# Fitting a minibinder to a calcineurin-like phosphoesterase domain

A site that mixes exposed backbone, hydrophobic side chains and charged residues poses a chemical problem: a binder must cover the greasy parts while replacing the hydrogen bonds that polar groups lose when water leaves. Here that site belonged to a calcineurin-like phosphoesterase domain-containing protein from Bacillota, and the binder had 76 residues. All structures and binding effects were model predictions, and experiments might show otherwise.

Target sequence: MIFLQNDFYAADNIAICGCRGWVCPGSDEFTQHDNKIYEREMLRLEFSLSAAEKMGFERIVGMMHYPPTNDRMQNSGFTELFSKYKVEKVVYGHLHGKDGYKNGLKGVMNGVEYYLTSLDYLQCKPLQII

Starting binder: GLEMRSRKLSEDLYLVEVFDEDDEDDEDDEDGEGGRKIIVLATSNDSYFIFADDAKNLSPDKLKMILDYFEQLKNQ

Here is the predicted structure of the unmutated complex.
């Protein structure tokens, strides 16, 4: 059963933490305005993760709308936070179409498994996470 | 933080929409449409399924495909 608890959702013994995200540094046309939003989203993600940790959840799944890296798959503040809190799996969307799918991190980075889960990429078969 | 809305799709299946709080910055996407939502599907039978997408991409046809998928899973 999913319910909202202190800026995260709980599904049985798993916390679902996340933020909207934003473009990551190193992307084309990254601006000072982008950096303001990027940093705010990092704070939101950290607040979500720390709330779940304080409640004692041992398993955490991360969720973002935007990809957690730039299109060069470089480490970001988001991926650093997911690794710090030992997040098991991270799902994200935003990327669509065959040309878009290649711009997203897929697989393991620093012990965290990343999944692109936009509806068109998944062909409307949502990912089972539990 | 994150805001949540849920609705029941069937006896054992819920659609949960998760979205950002209102924010002062204008959204500047290429088509000019606002709102970005993360959509989570949940069941009451200890199985949880997830995808992350914009709510505008969940058309009636795609929703039907998702519901048909879950009906197939029940028959396994």
């Amino acid at each position: 059963m999913i319910f909202l608890q202190n800026d995260f959702y709980a599904a049985d013994n798993i916390a679902i933490c996340g933020c909207r995200g934003w473009v990551c540094p190193g992307s084309d046309e990254f601006t000072q305005h982008d950096n303001k939003i990027y940093e705010r989203e990092m704070l939101r993600l950290e607040f979500s993760l720390s709330a779940a940790e304080k409640m004692g959840f041992e398993r955490i799944v991360g969720m973002m709308h935007y990809p957690p890296t730039n299109d060069r798959m470089q480490n970001s503040g988001f991926t650093e936070l997911f690794s710090k809190y030992k997040v098991e799996k991270v799902v994200y969307g935003h990327l669509h179409g065959k040309d878009g799918y290649k711009n997203g991190l897929k697989g393991v980075m620093n012990g965290v498994e990343y999944y692109l889960t936009s509806l068109d990429y998944l062909q409307c078969k949502p990912l089972q996470i539990i | 933080g994150l805001e949540m809305r849920s609705r029941k799709l069937s006896e054992d299946l819920y659609l949960v929409e998760v979205f950002d709080e209102d924010d002062e910055d204008d959204e500047d996407d290429e088509d000019g449409e606002g709102g970005r939502k993360i959509i989570v599907l949940a069941t009451s039978n200890d199985s949880y399924f997830i995808f992350a997408d914009d709510a505008k991409n969940l058309s009636p046809d795609k929703l039907k495909m998702i519901l048909d998928y879950f009906e197939q899973l029940k028959n396994q």

Each variant was compared with the parent sequence, meaning the best design up to that point. Every replacement was made in the binder.

## The binder's strands

L2Y enlarged a strand 1 leucine that rested against target G18. The predicted verdict was a severely impaired binder. The variant could not be placed reliably on the target, so its contacts were unknown, but the ring may have been too bulky.

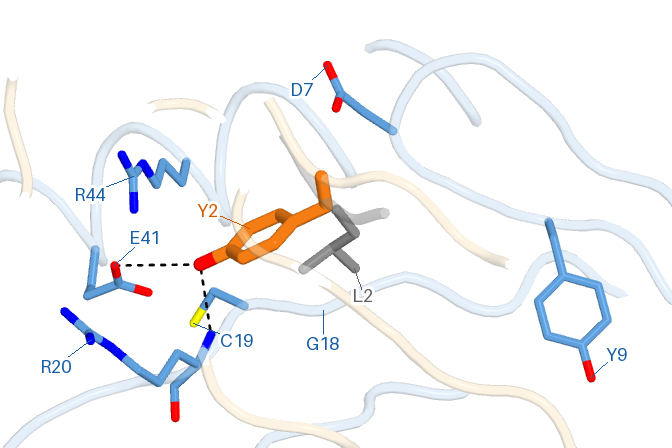
L2Y near target Y9, G18 and R20, with the old side chain gray, the new one orange and target residues blue. Throughout, dashed lines are the polar contacts of just the one model drawn; the text follows the consensus of the predictions, so the two can differ.

Y48R and F51L changed strand 4. Y48 had hydrogen-bonded to the backbone of target M1, paired backbones with I129, and touched I2, A11, D12 and I130; F51 had covered target T117, L119 and P126. Predicted affinity fell steeply. No dependable arrangement emerged, and either lost ring could have been responsible.

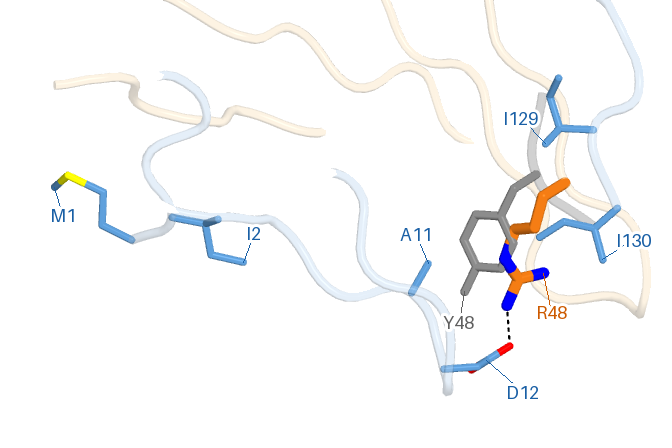
Y48R beside target M1, I2, A11, D12, I129 and I130.

Y48R was next paired with I66N, which replaced a helix residue touching target C124. Together they greatly reduced modelled binding. The complex was poorly defined; both replacements put polar groups on largely hydrophobic contacts, a plausible cost.

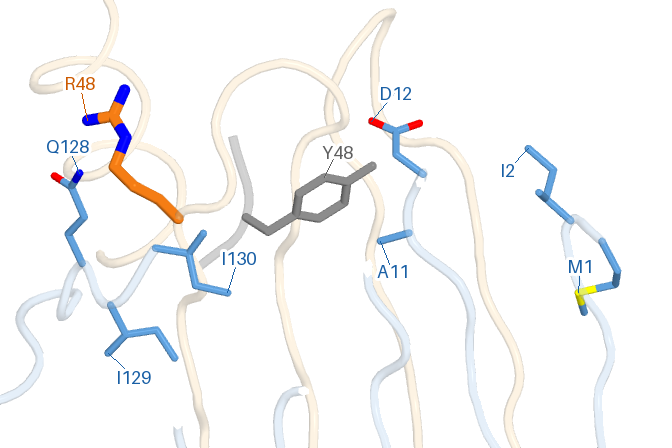
Y48R among target I2, A11, Q128, I129 and I130.

L41M altered the strand 3 contact with target P126, while Y48H put a smaller ring beside target I2 and I129. The pair produced much weaker predicted binding, with no trustworthy placement. Histidine may have covered less hydrophobic surface than tyrosine, although the methionine could also have contributed.

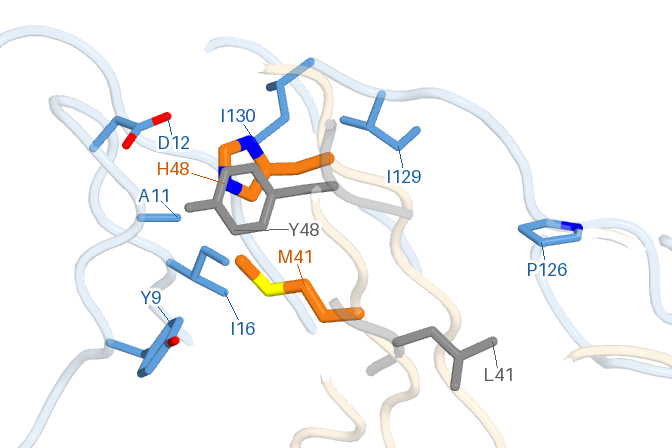
Y48H and L41M with target A11, D12, P126, I129 and I130.

## Loops and neighboring hydrophobic contacts

N57L replaced a loop asparagine that hydrogen-bonded to target H96. The model's verdict was a badly impaired binder. Its position was uncertain, but a leucine side chain cannot make that bond, which may explain the loss.

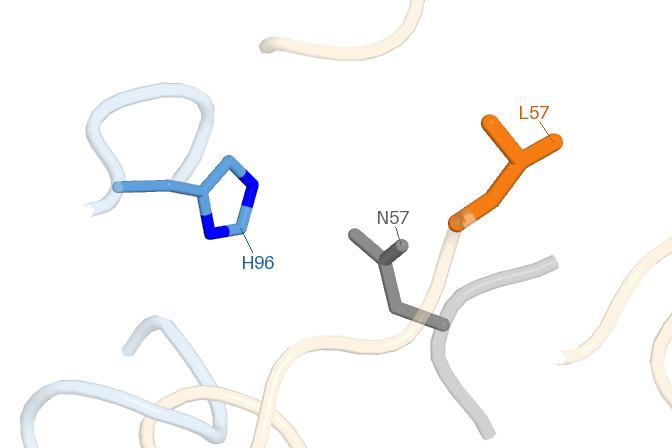
N57L near target H96, with the variant laid onto the parent's pose.

E27L changed a loop residue without a lasting target contact, and L58Q changed one lying against target L119. Computed affinity dropped sharply, and no clear binding mode remained. Weakening the leucine-to-leucine contact was a possible cause, but the two effects were not separated.

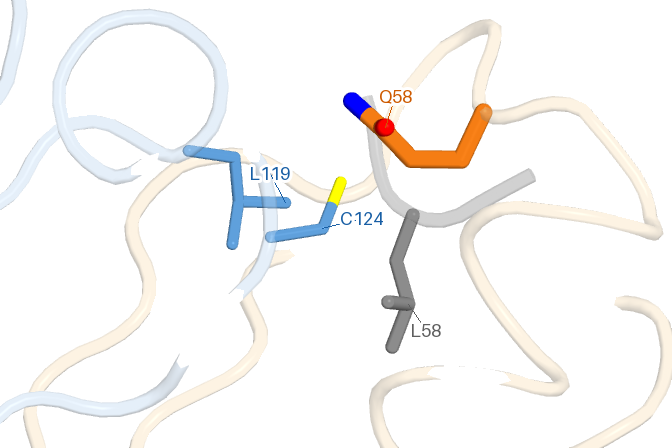
L58Q beside target L119 and C124.

I38A shortened a strand 3 side chain touching target M63 and M64, while K62D reversed the charge of a helix residue against target C124. The combination reduced predicted binding, though less drastically than the preceding variants. With the docking uncertain, either lost packing or an acid brought near target D120 could have been the reason.

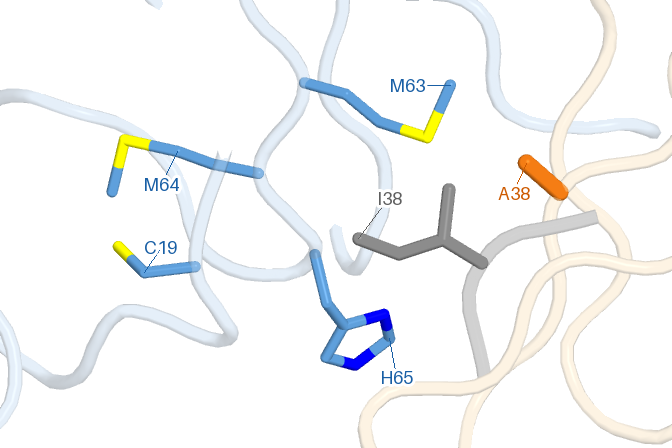
I38A near target C19, M63, M64 and H65.

F49H replaced the strand 4 phenylalanine lying along target P126, L127 and Q128. The result was far weaker modelled binding, without a settled geometry. Since this replacement stood alone, it suggested that a smaller, more polar ring could not stand in for phenylalanine.

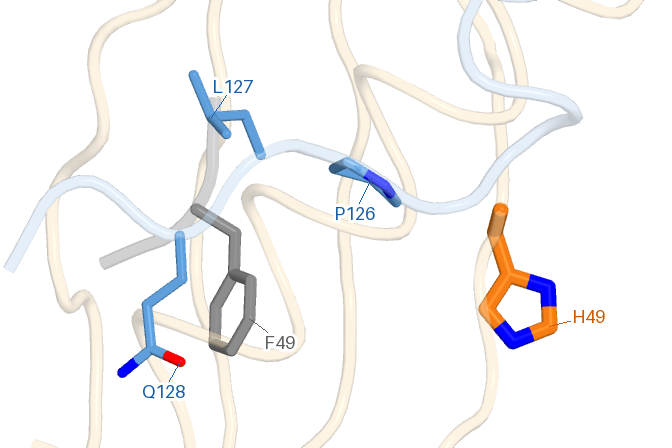
F49H beside target P126, L127 and Q128, with the variant laid onto the parent's pose.

V40E and L58R put charges where strand 3 had met target M63 and a loop had met target L119. This binder was predicted to be heavily impaired. No reliable contacts could be read, but charges are costly to strip of water, and either might have resisted burial.

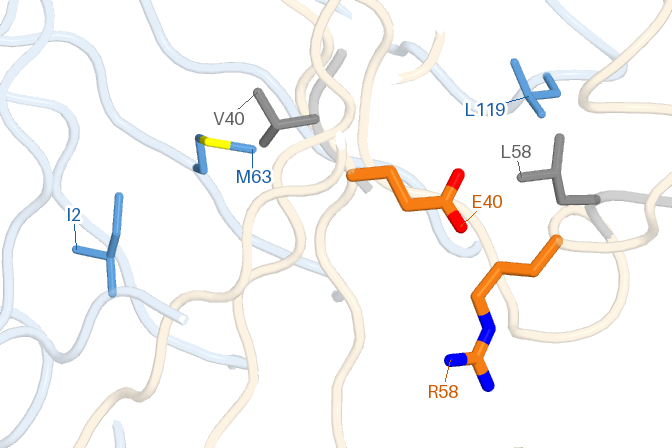
L58R and V40E with target I2, M63 and L119.

## The helix and its surroundings

M65R and I66S replaced helix residues that both touched target C124. Expected affinity decreased greatly, leaving the complex ill-defined. As in the variant containing I66N, the helix had become more polar, which may have disturbed its contact with the target or its own folding.

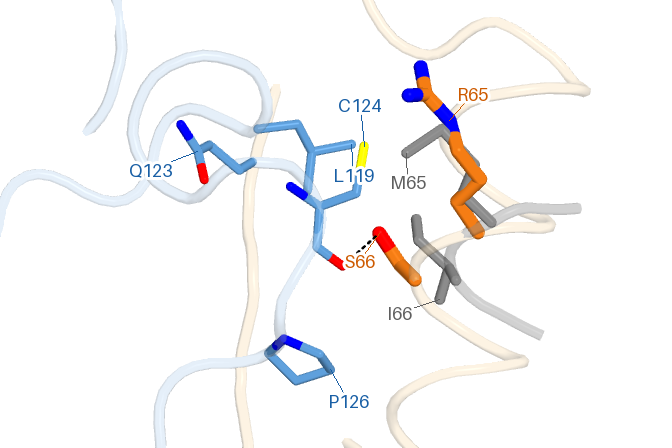
I66S and M65R near target L119, Q123, C124 and P126.

K62I changed another neighbor of target C124, and Y69W enlarged the ring against target K125 and P126. The two strongly reduced computed binding. The model found no convincing fit, so added hydrophobicity was apparently not enough; shape may have mattered too.

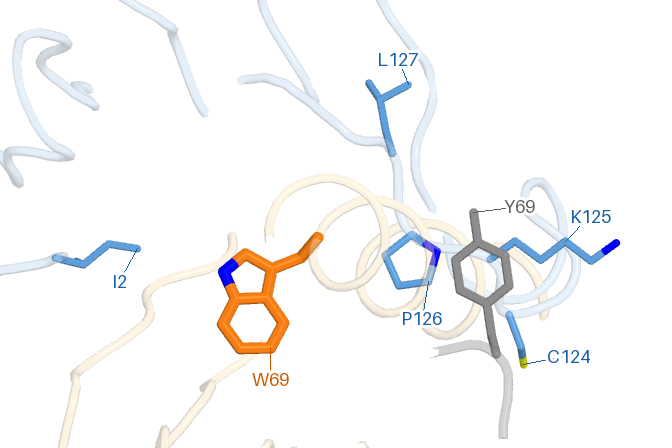
Y69W near target C124, K125 and P126, with the variant laid onto the parent's pose.

I50W enlarged a strand 4 residue that nestled against target M63, V91 and I129 and paired backbones with L127. It came with M65I, at the contact with target C124. They produced much weaker predicted binding and an unresolved placement. Tryptophan may have overfilled the space, although a β-branched isoleucine could also have strained the helix.

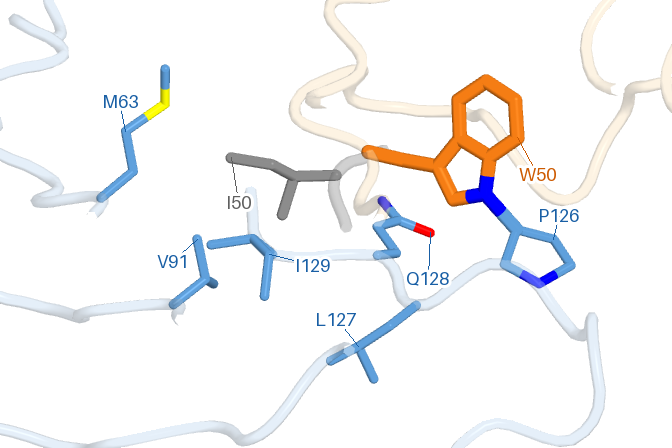
I50W among target M63, V91, L127 and I129.

E27Q neutralized the loop glutamate that had no persistent partner, and K62L replaced the lysine against target C124. The prediction was again a severely impaired binder, with no dependable contacts to explain it. Every variant lacking K62 had fared worse, but each had carried a second replacement.

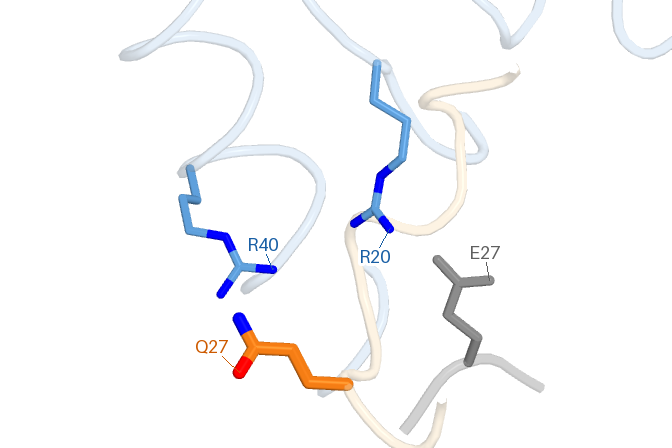
E27Q near target R20 and R40, with the variant laid onto the parent's pose.

## Strand 4 and the loop that follows it

N57Y put an aromatic residue at the hydrogen bond to target H96. Modelled affinity fell a long way, and the binder's position was unclear. Taken with N57L, this suggested that a small polar side chain suited the loop, whether for that bond or for the loop's shape.

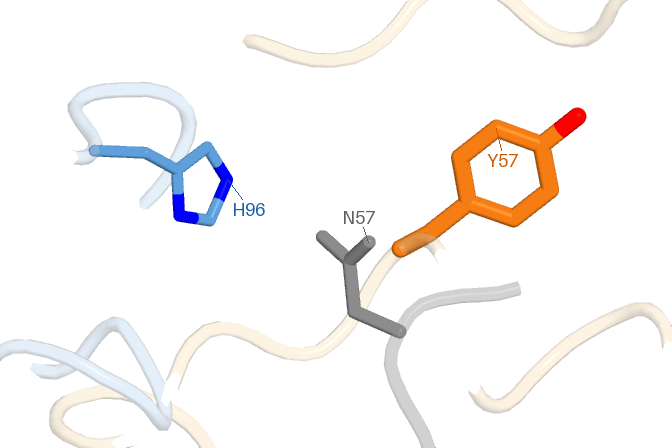
N57Y near target H96, with the variant laid onto the parent's pose.

Y48L removed the ring beside target I2 and I129. D53E lengthened a loop residue that touched target S118 and L119, hydrogen-bonded to the L119 backbone, and sat near the like-charged D120. The pair sharply reduced predicted binding and gave no credible complex. Like arginine and histidine, leucine may have failed to match tyrosine's shape and hydrogen bonding, though position 48 was never changed alone.

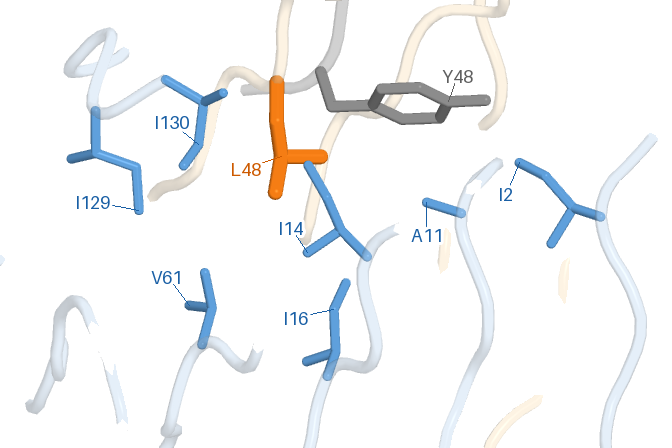
Y48L among target I2, A11, I129 and I130.

D53W alone replaced that aspartate, removing the charge near target D120. It produced far weaker computed binding, with the geometry left in doubt. Any relief of repulsion was apparently outweighed, perhaps because the short aspartate suited the L119 backbone in a way larger residues did not.

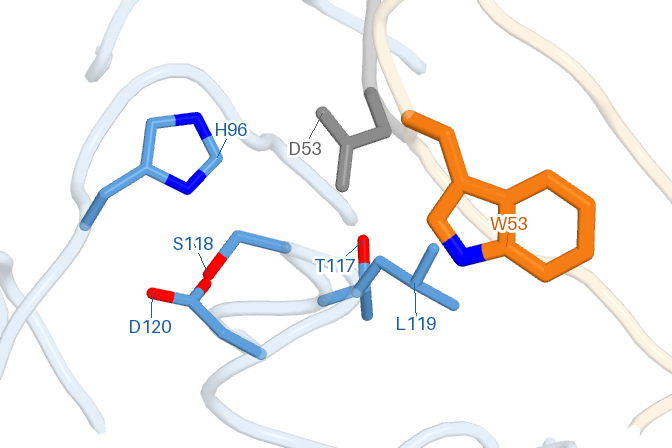
D53W near target H96, T117, S118, L119 and D120.

## The loop facing target R20

R36V shortened a loop residue that leaned on target R20 and H65. The predicted verdict was an improved binder, and it became the parent sequence. V36 made no lasting target contact. Elsewhere, binder Y48 gained a backbone hydrogen bond with target I130 and lost touch with D12, while binder K62 reached target L119. Removing a long, positive side chain from beside target R20 may have let the binder settle more comfortably.

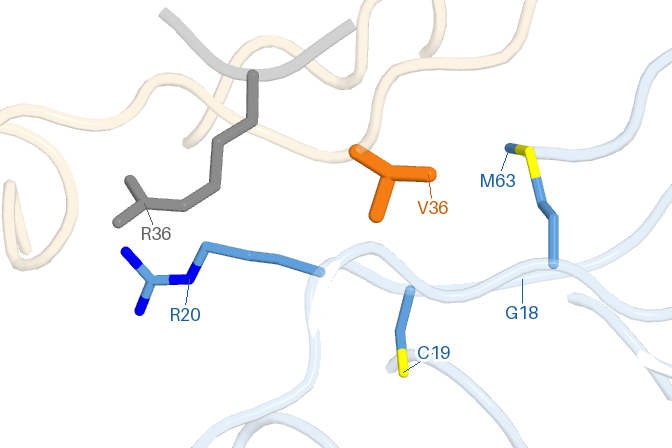
R36V near target G18, C19, R20 and M63, with the old binder laid onto the new pose.

V36N made that unengaged valine polar, and I38A trimmed the isoleucine, which in this parent touched only target M63. Predicted affinity increased greatly, and both replacements were kept. N36 hydrogen-bonded to the backbones of target C19, M63 and H65 and fitted against R20 and M64, while A38 still touched M63. Binder M4 gained contact with target I2, binder I39 reached L119 as K62 left it, and the backbone of binder F19 hydrogen-bonded to target Y9.

An amide can both donate and accept hydrogen bonds, so asparagine probably satisfied backbone groups that valine could not, and alanine may have made room. Neither replacement was isolated, and I38A had earlier appeared in a poorer variant alongside K62D.

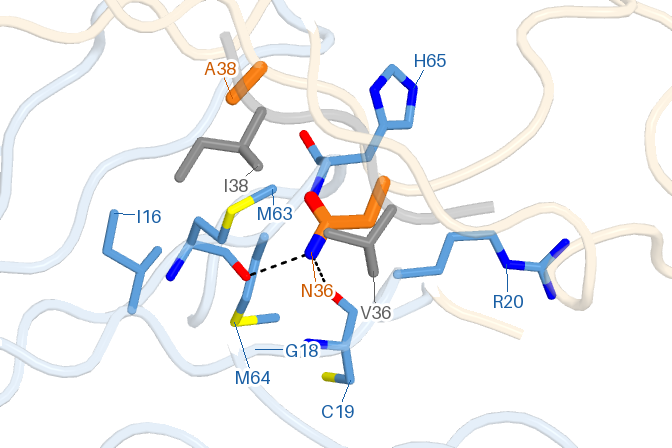
V36N and I38A with target C19, R20, M63, M64 and H65.

## The whole interface

That last variant was the best overall. It differed from the start by R36N and I38A, had a confidently modelled interface, and was predicted to bind far better.

Final binder: GLEMRSRKLSEDLYLVEVFDEDDEDDEDDEDGEGGNKAIVLATSNDSYFIFADDAKNLSPDKLKMILDYFEQLKNQ

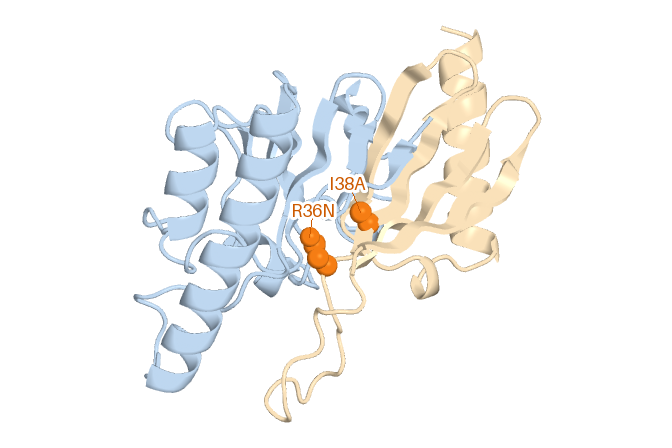
The final complex, with the target pale blue, the binder pale orange, and side chains that differ from the start as orange spheres.

The predictions favored keeping binder strand 4, with Y48, I50 and A52 pairing backbones with target I129 and I130, L127, and T117, respectively. Its side chains were best left as tyrosine at 48, phenylalanine at 49 and 51, and isoleucine at 50, although only position 49 was tested alone. They also favored leucine at binder position 2, the short D53 against the target L119 backbone, and N57, even though its bond to target H96 was absent from the final model.

Paired replacements gave more tentative support to hydrophobic binder residues V40, L58 and M65, facing target I2, L119 and C124, and to binder K62, which ended in a salt bridge with target D120. Near the backbone of target C19, M63 and H65, the predictions favored a small, neutral hydrogen-bonding residue at binder position 36, accompanied by alanine at 38. They argued against arginine beside target R20, charged or polar groups on the hydrophobic contacts, and bulky rings in place of compact side chains.